# Reading an antibody interface, one step at a time

The target, UPF0122 protein IAB14_05040 from Eubacteriales: MEREKDIRIGILNDYYGSMLTDYQREMVRLYYDRDLSLAEIAEQYGVSRQAVREVLVRSRQKLLEWEDRLHLLAKLASVADKIEALIDRTDDPVLTTALQAILAEVKDI

The starting antibody Fv: VH: EVQLQQSGPELEKPGASVKISCKASGYEFTGFAMNWVKQSNGKSLEWIGNILPFIAFRSYNQKFKGRATLTVDKSSSTAYMQLKSLTSEDSAVYYCARDLSKNSPFDYWGQGTTLTVSS VL: DIQMTQSPASLSASVGETVTITCRASKNVYNKVAWYQQKQGKSPQLLVYNAKTLDEGVPSRFSGSGSGTQFSLKINSLQPEDFGSYYCQHNSGSSSTFGGGTKLEIK

Co-folded model of the target and the binder:
């Protein structure tokens, strides 16, 4: 379980995390991005491992539900793929630079 | 059981392109990143890049940017690495490798695909 | 870009000996260093991650140490199956760098 962590949850938190409480957002970040264990997070916050697990389970459910309803990441991925295809087709260095800048903005949303 | 099964050996001419596949099984394909690694002369390991199958975002080693293209097919749980404008220096063994978790090392590797580029 | 300088490039040792392989990062990488074993004709296999954590199934005679810029892999009481090549790695998720490798040969 803690050895393998679903990379999707950290990515979802980057995009939807502002809709969680600060507490939830930070616990997701510590667990999925910083790769802390339940025990390490529990010690840092002075709570039980089970309390940390419950926050993470609820937060994960919200993040997945928001993507299922809004499809923000799916749409961004589709746009990024189309931009990548255009970059691959062009030999114009000015156009390539412009497309790469747009792609960077899409990935930074 | 996690498995990464790569396509077979490739023999190509300079200037050609090659596309190597990596079929994943035994885990949720979109839950992990897929990396590609070049091994030259049986020793030197070079990271080529990775792709996040969930959102198809890619990162590349500067040495390969513009020549390497990473793609995925989620429906078949397969990752692909295309390398164009081949030279003899591209002769190597190429591996796909899964991330353990976000920003983590590679816990499962494919068996390797040997590419030979000769005239 | 982060460079990983691994030493020695080759090492000869006998079964039962203890060996240490080192890796130096050009910048602070905290504990984000992994070690891999590669046997002749096979793919690399993960041994250690986060500098000190043994992967599942890795014998306890392997140990990782270090933080910041200096890292080591120690193999106590070498066994015949331990001979092969070893690599350190730093991975940031958007970039990855391997050390040059250490070939461990039977004396």

The site has a charged stretch near the target's N-terminus (R3, E4, K5, D6), a hydrophobic helical patch (I7, I11, L12, L73), and acidic residues to the sides (D33, D35, E84). All structures here, and all verdicts on binding, come from computation rather than measurement. Numbering runs sequentially along each chain, and the parent sequence is the best design so far.

## 1. Heavy-chain R58N

Problem: Does heavy-chain R58N undermine what the parent sequence already does well?

Solution: Yes, predicted binding weakens. In CDR-H2, R58 rests against target E84 and makes a backbone hydrogen bond to target K107. With asparagine, the complex cannot be modelled reliably. A short, neutral side chain probably serves this acidic neighborhood less well. We keep arginine.

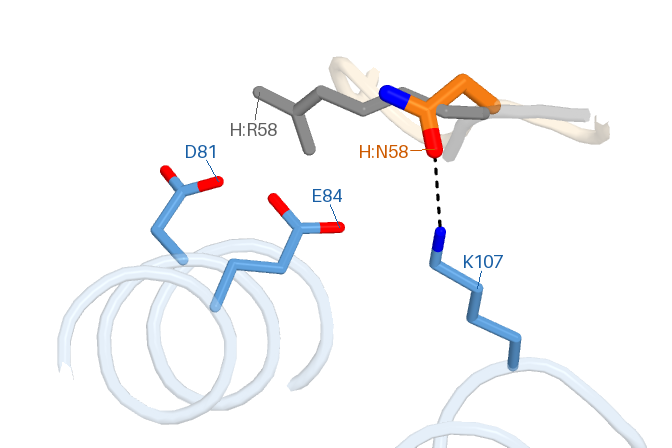
Heavy-chain R58N near target D81, E84 and K107, with the old side chain gray, the new one orange and target residues blue. Here and below, any dashes link polar atoms that lie close in one sampled model; the text goes by what most predictions agree on, which may be fewer bonds.

## 2. Heavy-chain L52I and light-chain E56T

Problem: What do heavy-chain L52I and light-chain E56T do to the strength of the complex?

Solution: They strengthen it, by prediction. In CDR-H2, L52 only grazes target I7 and I11, whereas isoleucine settles against I7. In CDR-L2, threonine gives up most of E56's contact with target R3. Better hydrophobic fit may explain the gain, but neither substitution is tested alone. Both enter the parent sequence.

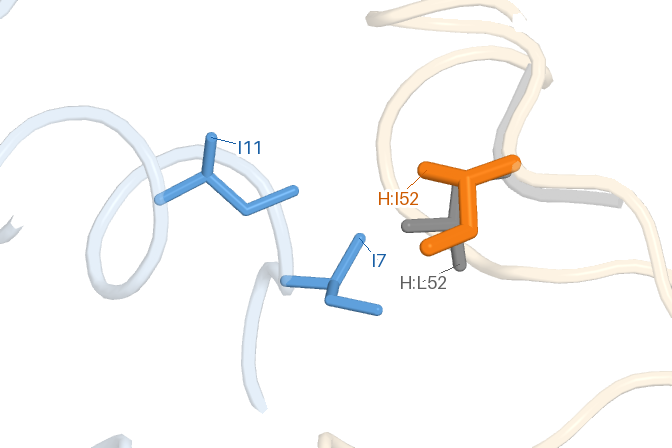
Heavy-chain L52I beside target I7 and I11.

## 3. Heavy-chain I55Y and light-chain D55E

Problem: Would a variant with heavy-chain I55Y and light-chain D55E outcompete the parent sequence?

Solution: No, it is predicted to lose badly. Heavy-chain I55 lies against target I11 and L73, and light-chain D55 forms a salt bridge with target R3. The variant yields no trustworthy binding geometry. Tyrosine may crowd the patch, or glutamate may misplace the charge; we cannot separate them, and keep neither.

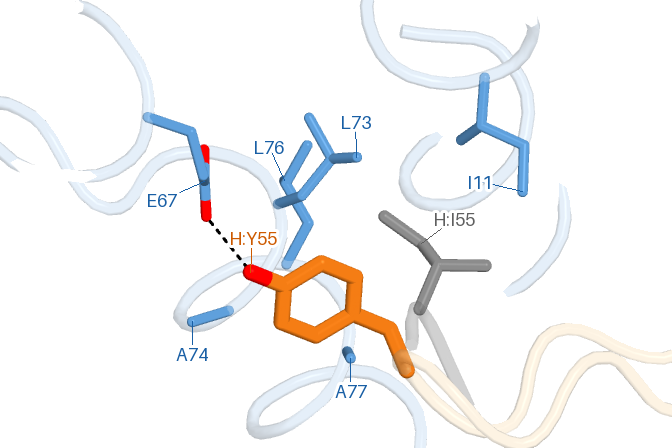
Heavy-chain I55Y among target I11, L73 and A77.

## 4. Heavy-chain G31S

Problem: Does the heavy-chain G31S variant bind more tightly than the parent sequence?

Solution: Yes, in the model it does. This CDR-H1 glycine shares a backbone hydrogen bond with target I7. Serine preserves it, leans against target D6, and adds hydrogen bonds to target D6 and R8. Replacing glycine also restricts the backbone, so new contacts need not be the cause. S31 is carried forward.

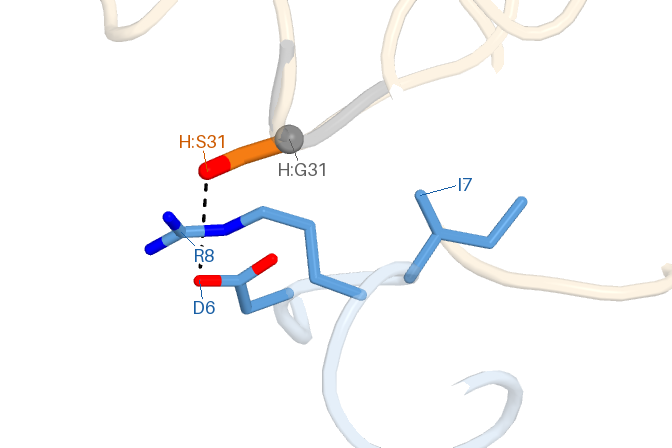
Heavy-chain G31S beside target D6, I7 and R8.

## 5. Heavy-chain D107G

Problem: Does heavy-chain D107G affect how the antibody binds?

Solution: It seems to: predicted binding improves greatly. In CDR-H3, D107 forms a salt bridge with target R3 but sits close to the like charge of target E4. Glycine removes both interactions and hardly reaches R3.

The neighbors adjust. Heavy-chain Y108 gains a hydrogen bond to target R3, heavy-chain F32 now meets target K5 and D6, and heavy-chain R98 no longer crowds R3 with its positive charge. Relieving two repulsions and seating the target's N-terminus better apparently outweighs one salt bridge. G107 joins the parent sequence.

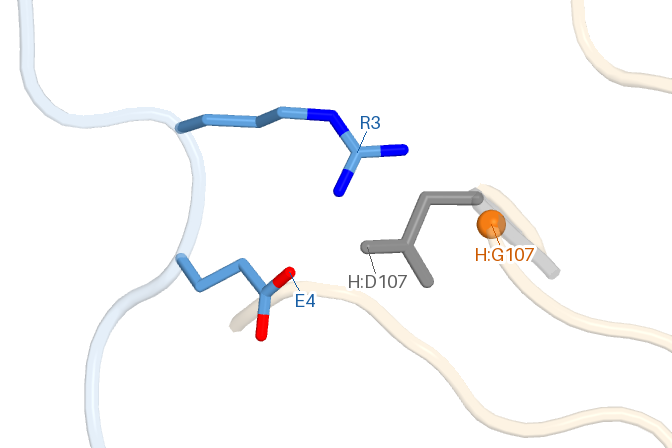
Heavy-chain D107G near target R3 and E4.

## 6. Light-chain D55I

Problem: Does light-chain D55I undermine the parent sequence's hold on the target?

Solution: Yes, the computed hold weakens. Isoleucine trades the CDR-L2 salt bridge with target R3 for a glancing contact, and heavy-chain Y108 loses its hydrogen bond to R3. A new salt bridge from heavy-chain K102 to target D14 does not compensate. R3 seems to need an acidic partner, so D55 stays.

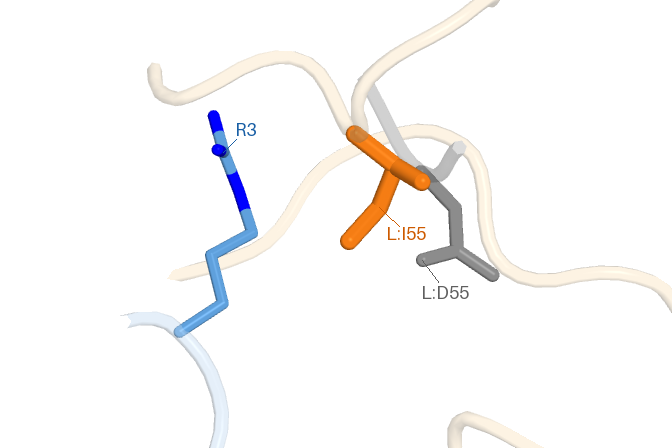
Light-chain D55I beside target R3.

## 7. Heavy-chain S31A

Problem: What does heavy-chain S31A do to the strength of the complex?

Solution: Nothing notable is predicted. Alanine loses serine's contacts with target D6 and R8, retaining only the backbone hydrogen bond to target I7. The hydroxyl therefore looks dispensable, and the gain in step 4 may come from having a small residue less flexible than glycine. The parent sequence keeps serine.

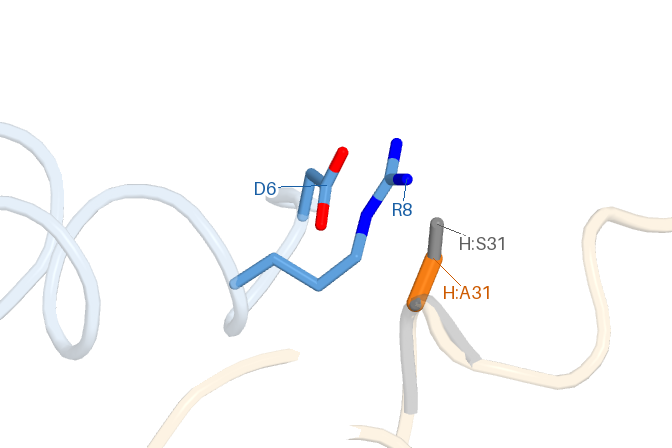
Heavy-chain S31A near target D6 and R8.

## 8. Light-chain D55Q

Problem: Would the light-chain D55Q variant outcompete the parent sequence?

Solution: No, it is expected to lose. Glutamine is polar but uncharged, and merely brushes target R3 where aspartate forms a salt bridge. Heavy-chain L100 and Y108 also lose contacts with R3. Polarity alone seems insufficient to hold that arginine in place, and we retain D55.

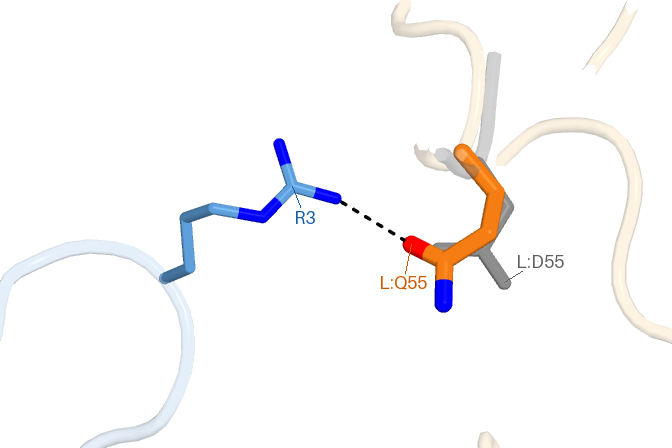
Light-chain D55Q beside target R3.

## 9. Heavy-chain R58Y

Problem: Does the heavy-chain R58Y variant bind more tightly than the parent sequence?

Solution: No, modelled binding is weaker. By now R58 forms a salt bridge with target D81 as well as resting against E84. Tyrosine finds no lasting partner, and heavy-chain I55, A56 and T69 lose contacts with target Y15, A77 and D88, respectively. Since asparagine also loses, positive charge with long reach probably matters. R58 stays.

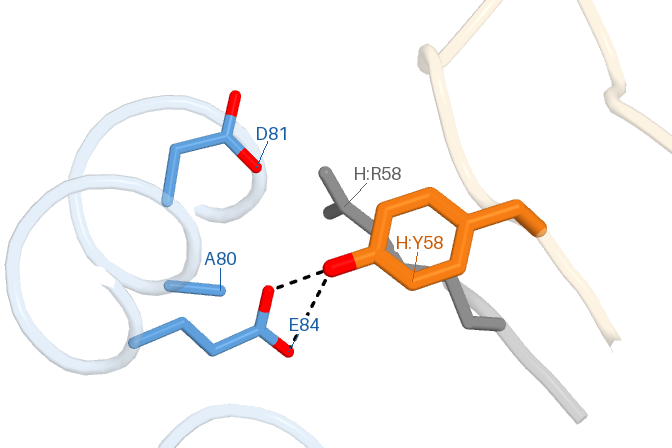
Heavy-chain R58Y near target A80, D81 and E84.

## 10. Heavy-chain I55L

Problem: Does heavy-chain I55L affect how the antibody binds?

Solution: It seems to: predicted binding weakens. Isoleucine touches target I11, Y15 and L73; leucine keeps L73 but exchanges the other two for A77. Heavy-chain A56 loses target A77, and heavy-chain R58 loses target D81 and E84. These side chains are isomers, so the position of the branch likely sets how CDR-H2 sits. We keep isoleucine.

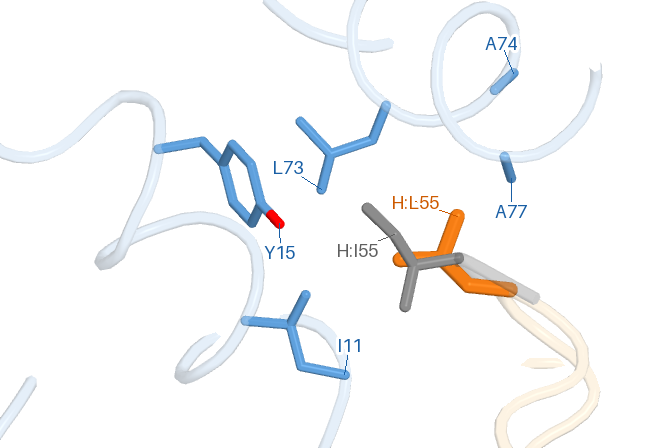
Heavy-chain I55L among target I11, Y15, L73 and A77.

## 11. Heavy-chain L100F

Problem: Does heavy-chain L100F undermine what the parent sequence does well?

Solution: Yes, according to the prediction. Local contacts do not explain why: both CDR-H3 residues lie against target R3 and E4 and share a backbone hydrogen bond with K5. Farther away, heavy-chain R58 gains a salt bridge with target E84, while contacts with target Y15, A77 and D88 disappear. The larger ring may shift the whole antibody. L100 stays.

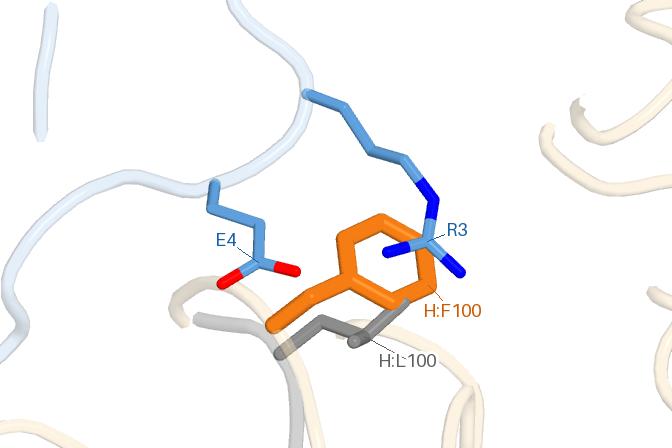
Heavy-chain L100F beside target R3 and E4.

## 12. Heavy-chain L100F and light-chain Y49Q

Problem: What do heavy-chain L100F and light-chain Y49Q together do to the complex?

Solution: They weaken it in the model. Phenylalanine again keeps leucine's contacts, with the same distant changes as in step 11. Light-chain Y49, a framework residue, only skims target R3, and glutamine makes no persistent contact. L100F alone could account for the loss, and Y49Q does not rescue it. Neither is kept.

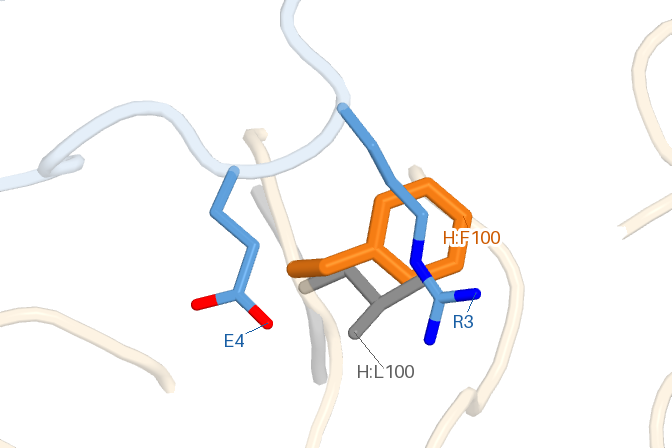
Heavy-chain L100F, from the double substitution, beside target R3 and E4.

## 13. Light-chain Y49F

Problem: Would the light-chain Y49F variant outcompete the parent sequence?

Solution: Plausibly not; the predictions look evenly matched. Removing the hydroxyl ends a marginal contact with target R3, which suggests that this contact contributes little. The parent sequence is unchanged.

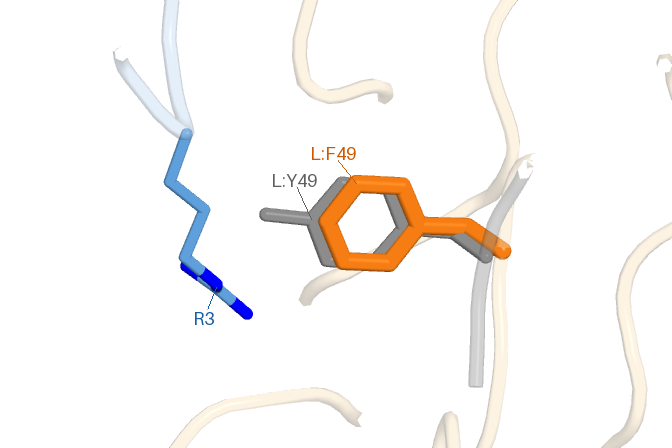
Light-chain Y49F near target R3.

## 14. Heavy-chain S101E and light-chain D55E

Problem: Does a variant with heavy-chain S101E and light-chain D55E bind more tightly?

Solution: No, computed binding is much weaker. In CDR-H3, S101 rests against target K5; glutamate instead meets target E4 and brings negative charge close to target D35. Light-chain E55 preserves the salt bridge with target R3, but heavy-chain F32 loses target K5 and D6, and heavy-chain I55 loses target Y15.

Repulsion is a plausible cause. However, D55E also appears in the large loss of step 3 and is never tested alone, so it remains a suspect. We keep neither substitution.

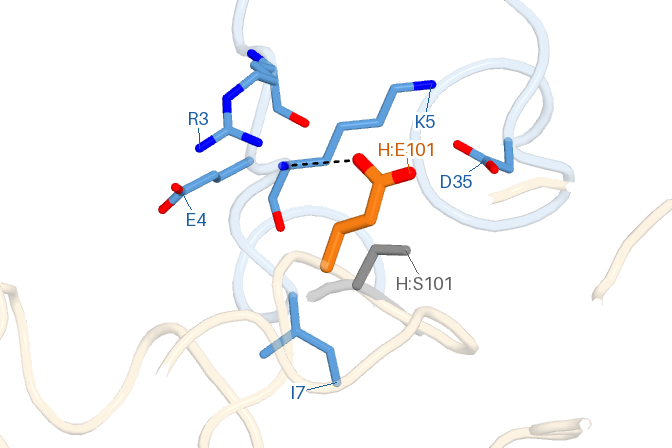
Heavy-chain S101E near target E4, K5 and D35.

## 15. Heavy-chain I55P

Problem: Does heavy-chain I55P affect how the antibody binds?

Solution: It seems to: binding is predicted to weaken. Of target I11, Y15 and L73, proline reaches only L73. Heavy-chain F54 slips from target I11 and L12 toward A74, and heavy-chain A56 loses target A77, although heavy-chain I52 picks up I11. Proline's compact ring probably fills the patch less well and reshapes the loop. I55 stays.

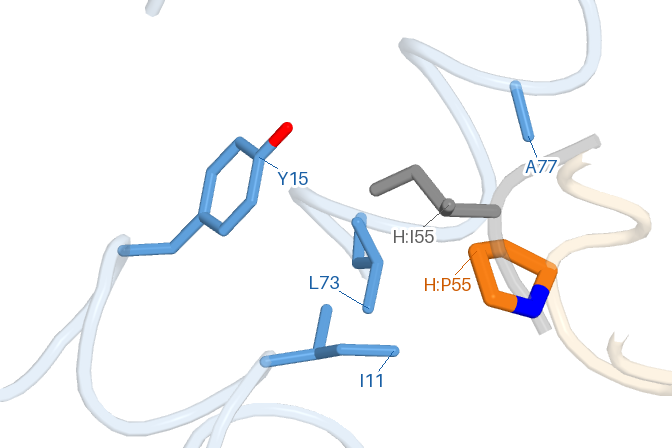
Heavy-chain I55P among target I11, Y15, L73 and A77.

## 16. Heavy-chain R98T

Problem: Does heavy-chain R98T undermine the parent sequence's hold on the target?

Solution: Yes, severely, by prediction. In CDR-H3, R98 forms a salt bridge with target E4, whereas short, neutral threonine has no stable partner. Heavy-chain F32 loses target K5 and D6, and heavy-chain I55 loses target Y15. New contacts with target D81 and E84 do not make up the difference. R98 likely anchors the target's N-terminus, and it stays.

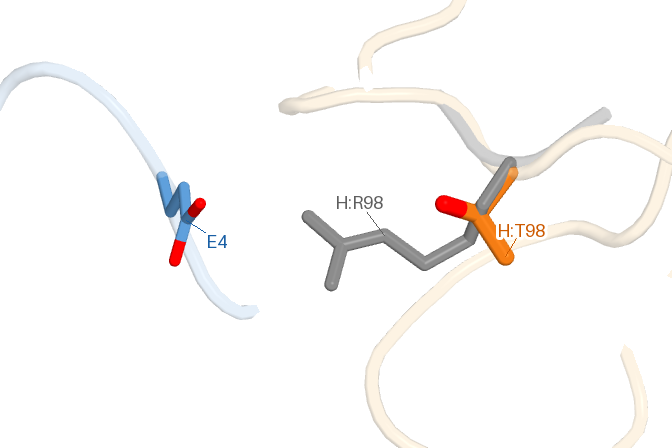
Heavy-chain R98T near target E4.

## What this target wants from a binder

The best design comes from step 5 and carries heavy-chain G31S, L52I and D107G with light-chain E56T. Its interface is modelled confidently, and its predicted binding is far better than the starting antibody's.

The final sequence: VH: EVQLQQSGPELEKPGASVKISCKASGYEFTSFAMNWVKQSNGKSLEWIGNIIPFIAFRSYNQKFKGRATLTVDKSSSTAYMQLKSLTSEDSAVYYCARDLSKNSPFGYWGQGTTLTVSS VL: DIQMTQSPASLSASVGETVTITCRASKNVYNKVAWYQQKQGKSPQLLVYNAKTLDTGVPSRFSGSGSGTQFSLKINSLQPEDFGSYYCQHNSGSSSTFGGGTKLEIK

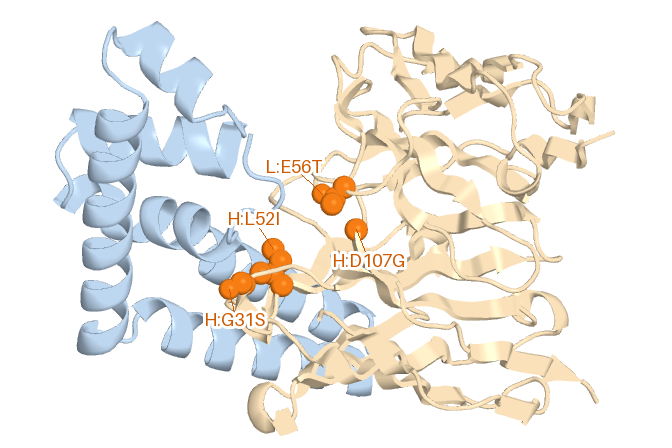
The final complex, with the target pale blue, the antibody pale orange and side chains that differ from the start as orange spheres.

At the target's N-terminus, the predictions favor matched charges: heavy-chain R98 for target E4 and light-chain D55 for target R3. Around them, they favor glycine over aspartate at heavy-chain 107, leucine over phenylalanine at heavy-chain 100, and serine or alanine at heavy-chain 31. Light-chain 49 tolerates either tyrosine or phenylalanine.

On the helices, they favor hydrophobic side chains of the appropriate shape, especially heavy-chain I55 against target I11, Y15 and L73. Heavy-chain I52, F54 and F57 extend that contact, though their individual contributions are untested. At the acidic edge, they favor heavy-chain R58 facing target D81 and E84.

The predictions argue against neutralizing heavy-chain R58, heavy-chain R98 or light-chain D55, and against reshaping heavy-chain I55. They also caution against placing acidic side chains near target E4 and, less certainly, D35, even when a salt bridge comes with them.